Biochemist: A methionine in a loop of our target, a TY-Chap central domain-containing protein from Bacteroidales, sits ringed by side chains from the first and second helices of an 83-residue minibinder.

The target is: MTRHEMVVSVLQSLGFKPQIDDEGDIFIRYQMKTFYVMGSSSDDEDYLVVVFPQMYEVNEGEETKVLAVCNKITREIKLAKVYIDQTLKNVSAGCEFYYNGEESLKTCLDKAIEILGMVRLTFIKTMRSFD

The starting binder is: SQEAFDRTIEVLKQLEPLKYPDENFDHMERFKDLTLALLLNPDDEEKKAQLKEVKDIIVEKLSGYKKVVSKVKEIYDLVIYGN

Predicted starting complex, target first:
Amino acid sequence: MTRHEMVVSVLQSLGFKPQIDDEGDIFIRYQMKTFYVMGSSSDDEDYLVVVFPQMYEVNEGEETKVLAVCNKITREIKLAKVYIDQTLKNVSAGCEFYYNGEESLKTCLDKAIEILGMVRLTFIKTMRSFD
Amino acid sequence: SQEAFDRTIEVLKQLEPLKYPDENFDHMERFKDLTLALLLNPDDEEKKAQLKEVKDIIVEKLSGYKKVVSKVKEIYDLVIYGN
């Protein structure tokens, strides 16, 4: 069983309906959001990241505020990275982990999805209160 | 409009677990994305127009899903008029 196949199997066991896009990437649809499971390549066999791409579009003039909010949430929420992506136009979030075997993978995926499922609302509320 | 902000999030949380045919997921995801963006930037006229467009699509395609349609319409009204 490949790591890619194990990730699909584990996500199914958690009650998700994992799908594979045209690029071969694994994604789930949960709470009106698309989450990706990345890093299933052979180069780092025990590492994965759950990604919430493009959760907020950065407007001109708010870059410094957005960076401060990203920094605050990354400091305060376990395992979450919140960042402006390479385009400098979008905020994304990721939850990275190492795992050891299928049972560990199931626990890590379940927790990562739970954390990222809450992060956008935390970001929105933090942005609003920051003013 | 703090009241409208809080109510919009509350109704979004009620909408999230509702079931509807998978083919409509992209419209629902876009609706949520636009809603949250407008909560922070309520004067964005381009996103208001996009929100109306996706709301109208959802209402038409999911007309048989009364709870979904009701909550989508409530959120739209809160975002556009409750600002």

Structural biologist: That is target M32. Every structure and binding outcome here comes from prediction, and none from measurement.

Biochemist: Binder M28, in helix 2, rests against that methionine. Would you expect M28I to help the binder engage the target?

Structural biologist: No, it is predicted to hinder engagement. Isoleucine still touches target M32, so the contacts alone don't explain the loss. Perhaps a stiff, branched side chain fits there less comfortably.

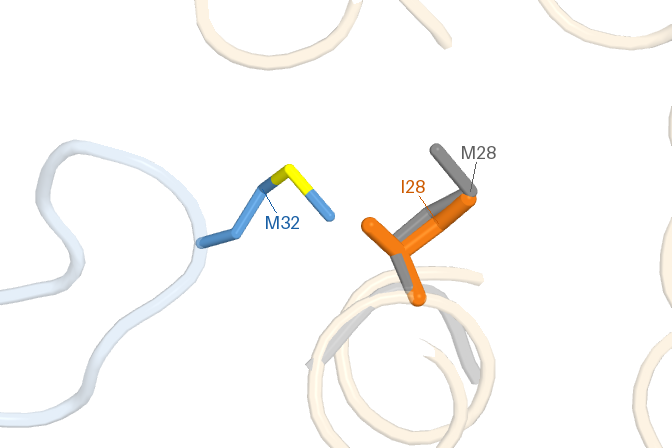
M28I beside target M32, with the old side chain in gray, the new in orange and the target residue in blue. The close-ups each come from a single predicted structure, whose polar contacts are dashed; the discussion ignores those that don't recur across predictions.

Biochemist: Binder L40, at the end of helix 2, nestles among target Y56, I124, M127 and R128. Will L40M let the binder engage more strongly?

Structural biologist: No, less strongly, by prediction. Methionine keeps those neighbours, but binder N41 loses its hydrogen bond to target Y56. Leucine's compact shape may suit this pocket better.

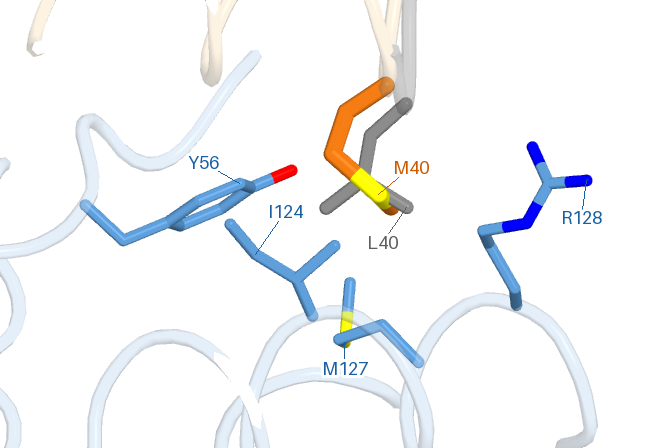
L40M among target Y56, I124, M127 and R128.

Biochemist: Binder F25, in helix 2, lies against target R29, M32 and K33. Does F25Y impair binding?

Structural biologist: No, predicted binding is left intact. Tyrosine keeps those contacts and adds hydrogen bonds to the backbone of target Y30, M32 and K33. These may only repay the cost of taking a hydroxyl out of water. The starting design remains the current lead.

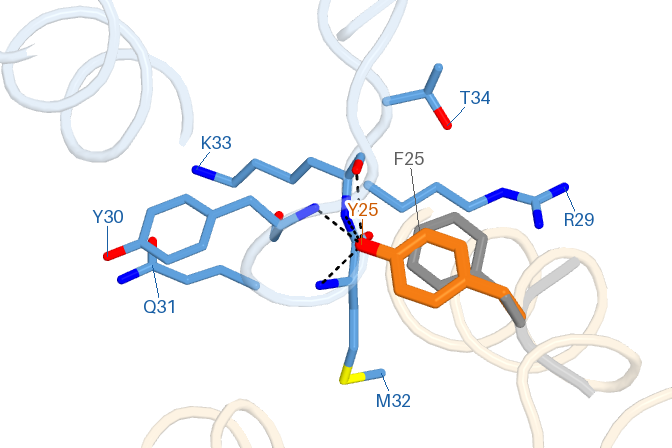
F25Y beside target R29 through T34.

Biochemist: Which direction does binding move with F25A, which removes the ring from that same patch?

Structural biologist: Sharply downward in the prediction. The variant has no reliable bound arrangement, so I can't describe new contacts. Alanine is probably too small to cover the target's methionine and the hydrocarbon stems of its arginine and lysine.

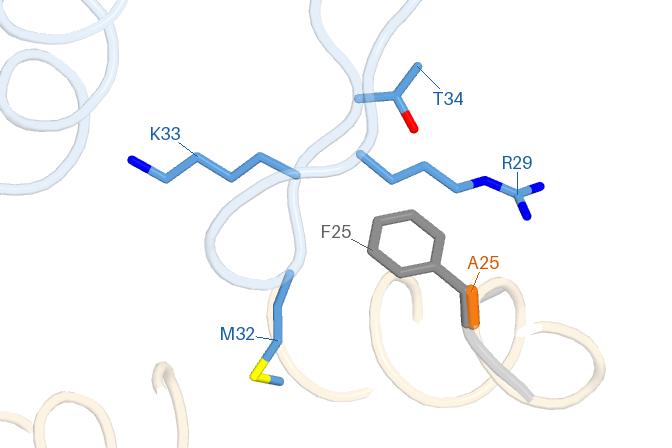
F25A laid onto the earlier design's pose, with target R29, M32, K33 and T34.

Biochemist: F25R puts a long, charged side chain in place of that ring. Does the binder attach better than before?

Structural biologist: No, it is predicted to attach far less well, again without a trustworthy placement. Size alone seems insufficient, and a positive charge near target R29 and K33 is probably unwelcome. Together, these variants suggest that the position needs an aromatic ring.

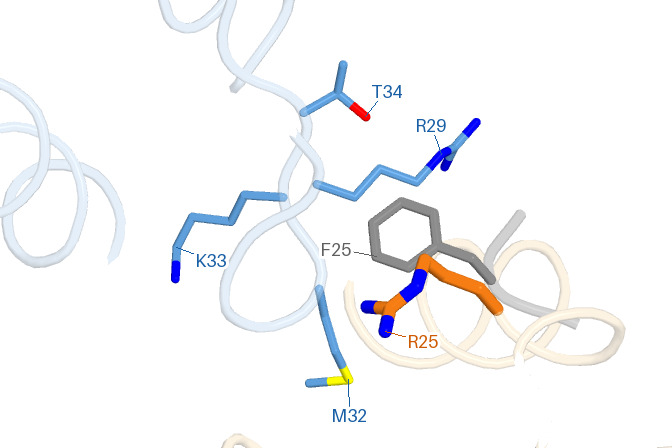
F25R with target R29, M32, K33 and T34.

Biochemist: In helix 1, binder E16 touches target Q31. Would you expect E16K to help engagement?

Structural biologist: No, it should hinder engagement severely, and the prediction settles on no clear complex. That modest contact hardly explains so large a loss. The glutamate may matter because this stretch of the target carries positive charges.

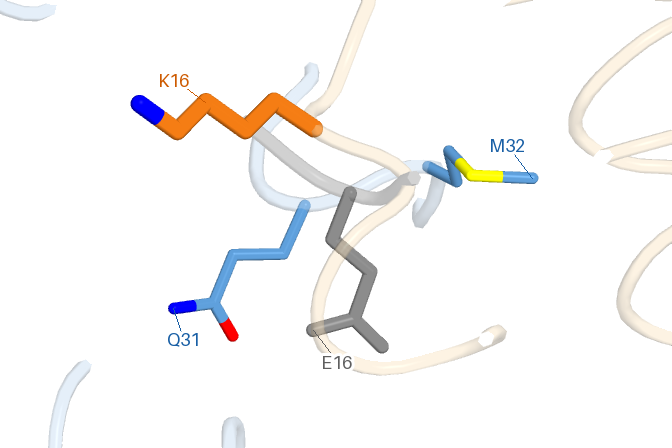
E16K laid onto the earlier design's pose, with target Q31 and M32.

Biochemist: Binder I9, also in helix 1, leans on target L121 and K125. Will I9G let the binder engage more strongly?

Structural biologist: No, far less strongly as modelled, and its position on the target becomes uncertain. Glycine removes the nonpolar side chain facing the target helix and tends to loosen helices. Either effect could contribute.

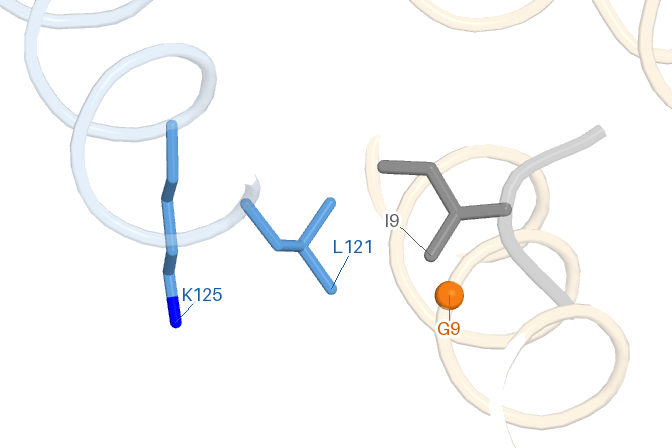
I9G opposite target L121 and K125.

Biochemist: Binder D33, in helix 2, forms a salt bridge with target R120. Does D33N impair binding?

Structural biologist: No, it improves predicted binding, and this variant becomes the current lead. Asparagine holds target R120 through a hydrogen bond instead. That exchange doesn't itself explain the gain, though a neutral amide may be easier to bury partly than a charged carboxylate.

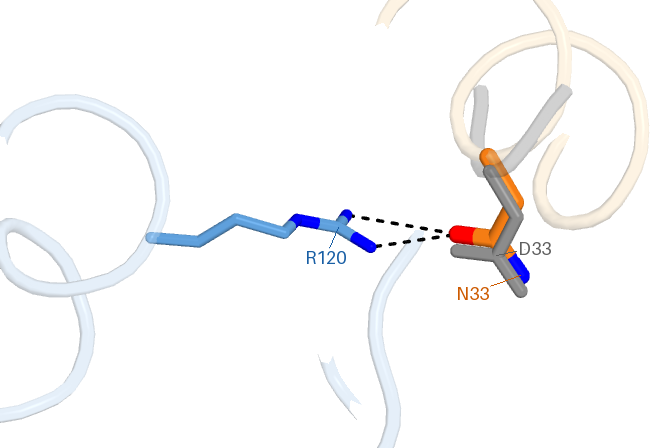
D33N beside target R120.

Biochemist: Binder F5, in helix 1, lies across target I124, K125 and R128. Which direction does binding move when F5K is added to the current lead?

Structural biologist: Steeply downward, the prediction says, with no dependable binding geometry. Lysine probably gives up the ring's broad nonpolar contact while bringing positive charge toward target K125 and R128.

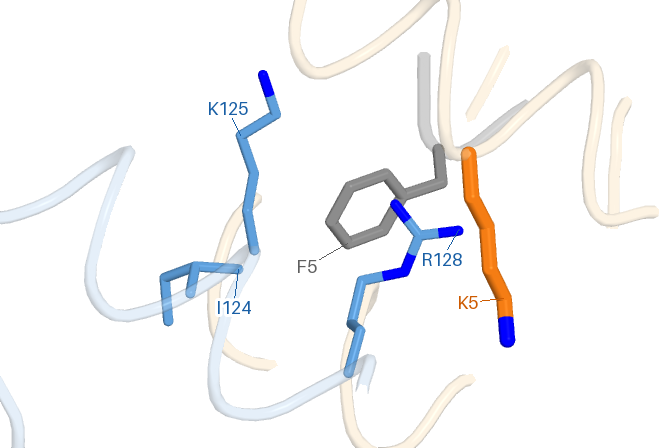
F5K with target I124, K125 and R128.

Biochemist: Near the start of helix 1, binder Q2 hydrogen-bonds to target R128. After Q2E, does the binder attach better?

Structural biologist: No, about as before in the model. Glutamate makes a salt bridge with target R128. Elsewhere, binder E16 gains contact with target M32, and binder I9 loses target K125. A charge pair near the chain's end may be too exposed to water to add much. The edit isn't kept.

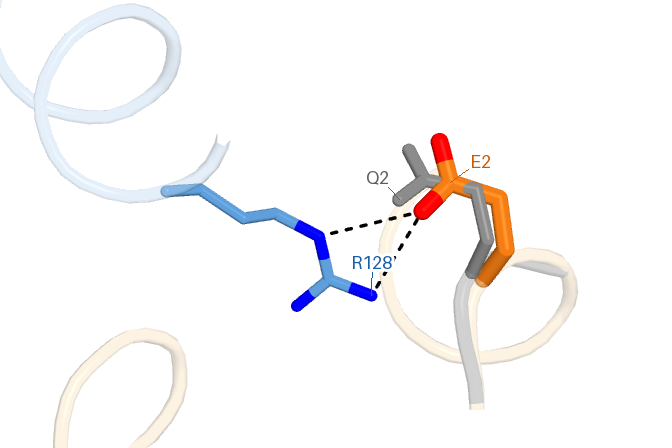
Q2E beside target R128.

Biochemist: Binder L40 still sits among target Y56, I124, M127 and R128. With D33N in place, would you expect L40M to help?

Structural biologist: No, it is expected to hinder engagement here too. Methionine loses contact with target R128, and binder I9 with target K125. Binder N41 comes to rest against target N59 but again gives up its hydrogen bond to target Y56. A loss in both backgrounds suggests that shape matters here as well as hydrophobicity.

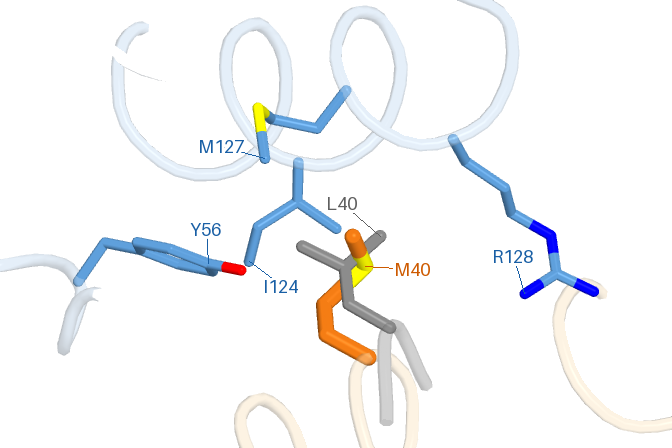
L40M with target Y56, I124, M127 and R128.

Biochemist: Will L40K, in that same pocket, let the binder engage more strongly?

Structural biologist: No, predicted engagement is far weaker. Lysine touches and hydrogen-bonds to target Y56, bonds to the backbone of target E57 and forms a salt bridge with target E62, but it leaves target I124, M127 and R128. Contacts also shift around target M32, which binder E29 no longer touches. The new polar bonds apparently cannot replace the lost nonpolar contact.

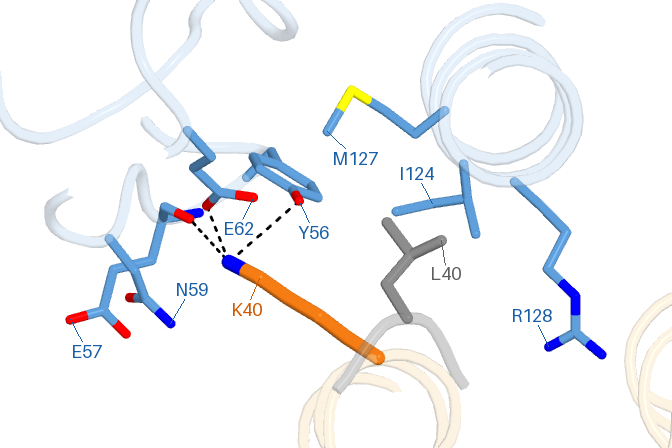
L40K with target Y56, E57, N59, E62, I124, M127 and R128.

Biochemist: Binder L15, in helix 1, is another neighbour of target M32. Does L15W impair binding?

Structural biologist: Yes, computed binding is impaired. Tryptophan still meets target M32, and binder Y20 joins it, but binder E16 loses target Q31 and binder E29 loses target K33. The bulky ring may push its neighbours out of place.

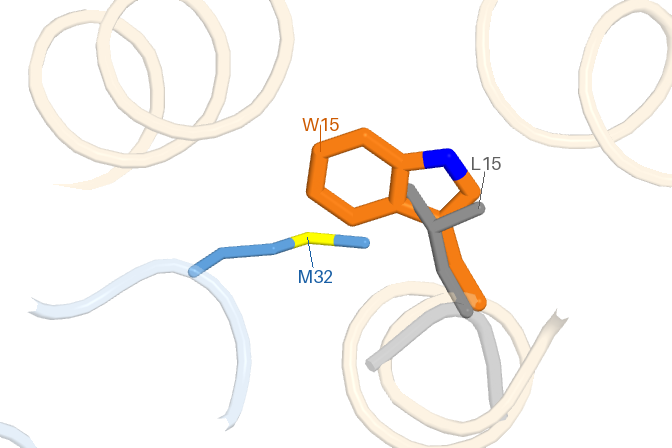
L15W beside target M32.

Biochemist: Back at binder E16, which touches target Q31, which direction does binding move with E16N?

Structural biologist: Far downward by prediction, leaving no credible bound structure. Asparagine is neutral, so repulsion by lysine cannot be the whole story at this position. Both edits remove glutamate's negative charge and change its shape, and I can't separate those effects.

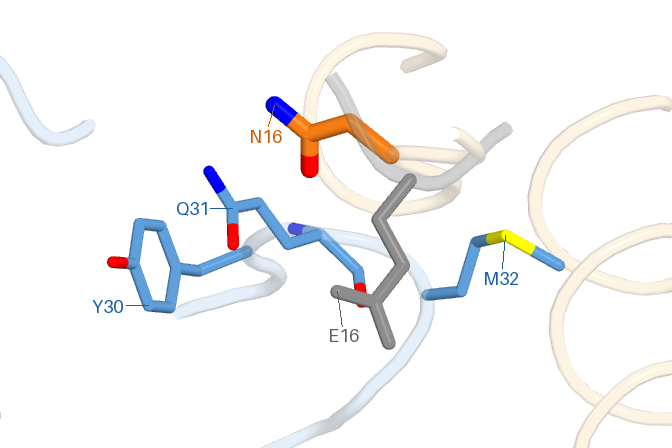
E16N laid onto the earlier design's pose, with target Y30, Q31 and M32.

Biochemist: Binder K32, in helix 2, touches target M32, hydrogen-bonds to the backbone of target Q31 and lies near the like charges of target K33 and R120. After K32E, does the binder attach better?

Structural biologist: Yes, it is predicted to attach better, so K32E joins D33N in the current lead. Glutamate gives up the backbone bond, stays against target M32 and forms a salt bridge with target R120. Binder E16 gains contact with target M32 and a salt bridge to target K33, which binder E29 stops touching, and binder K13 reaches target L121. Relief of charge repulsion is a likely reason for the gain.

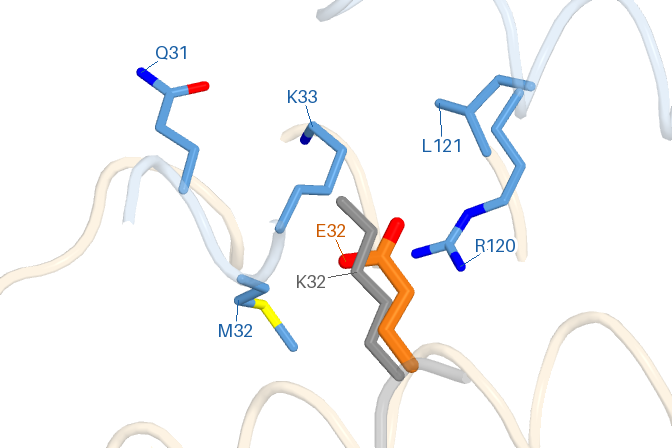
K32E with target Q31, M32, K33, R120 and L121.

Biochemist: Would you expect E32Q to help, making that side chain neutral beside target M32 and R120?

Structural biologist: No, modelled engagement seems unaffected, and the current lead keeps its glutamate. Glutamine still touches target M32 and hydrogen-bonds to target R120, though binder E16 slips off target M32. This suggests that the earlier gain owes more to removing lysine than to making a salt bridge.

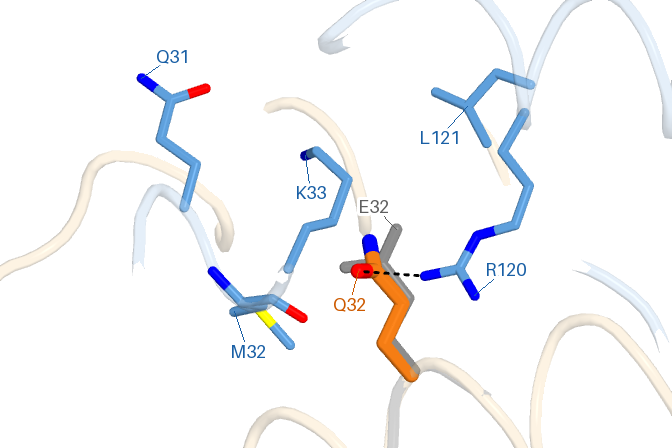
E32Q with target Q31, M32, K33, R120 and L121.

Biochemist: Binder E29, in helix 2, touches target M32 and hydrogen-bonds to the side chain and backbone of target T34. Will E29P let the binder engage more strongly?

Structural biologist: No, less strongly, according to the prediction. Proline keeps contact with target M32 but loses the bonds to target T34. Binder D22 also loses its salt bridge to target K17, binder F25 parts from target R29, and binder E16 from target M32. Both the missing bonds and proline's tendency to distort helices may be responsible.

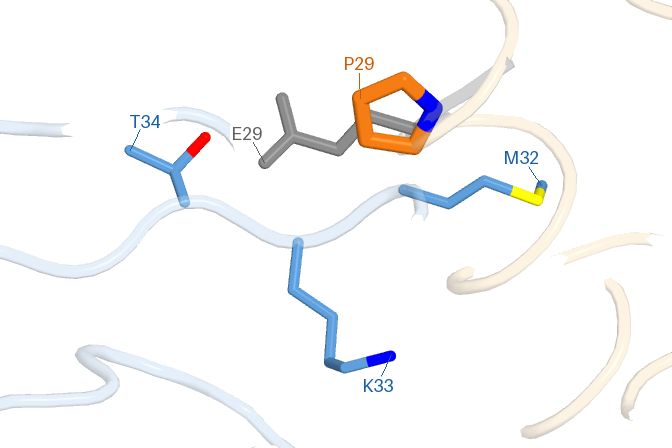
E29P with target M32, K33 and T34.

Biochemist: Which design is best overall?

Structural biologist: The one carrying D33N and K32E, which is predicted to bind far better than the start.

Its sequence is: SQEAFDRTIEVLKQLEPLKYPDENFDHMERFENLTLALLLNPDDEEKKAQLKEVKDIIVEKLSGYKKVVSKVKEIYDLVIYGN

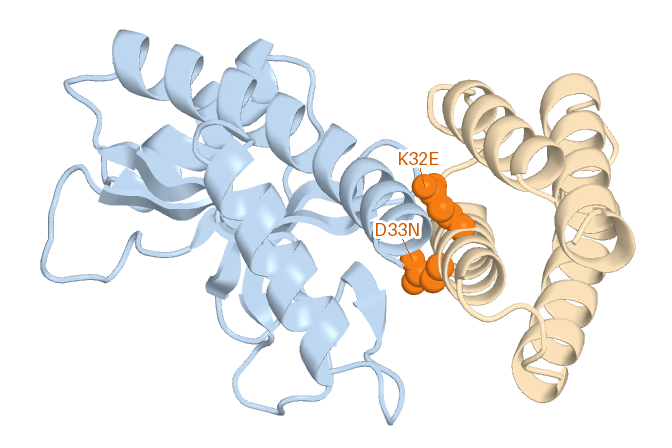
The final complex, with the target in pale blue, the binder in pale orange and the side chains changed by K32E and D33N as orange spheres.

Biochemist: So what does this target want from a binder?

Structural biologist: The predictions favor well-fitted nonpolar side chains in two areas. Along the target helix bearing L121 and I124, they favor binder F5, I9 and L40, with leucine preferred even to methionine at position 40. Binder L36 lies there too, though no variant tests it. Around target M32, they favor an aromatic ring at binder position 25, either phenylalanine or tyrosine, with binder L15 and M28 alongside.

Among the binder's polar positions, they favor glutamate at 16, glutamate at 29 to bond with target T34, and, facing target R120, glutamate or glutamine at 32 and asparagine at 33. They disfavor positive charge at binder positions 5, 16, 25, 32 and 40, drastic trimming at 9 or 25, tryptophan's bulk at 15 and proline at 29. An added hydrogen bond or salt bridge does not by itself promise stronger predicted binding, least of all when it costs nonpolar contact.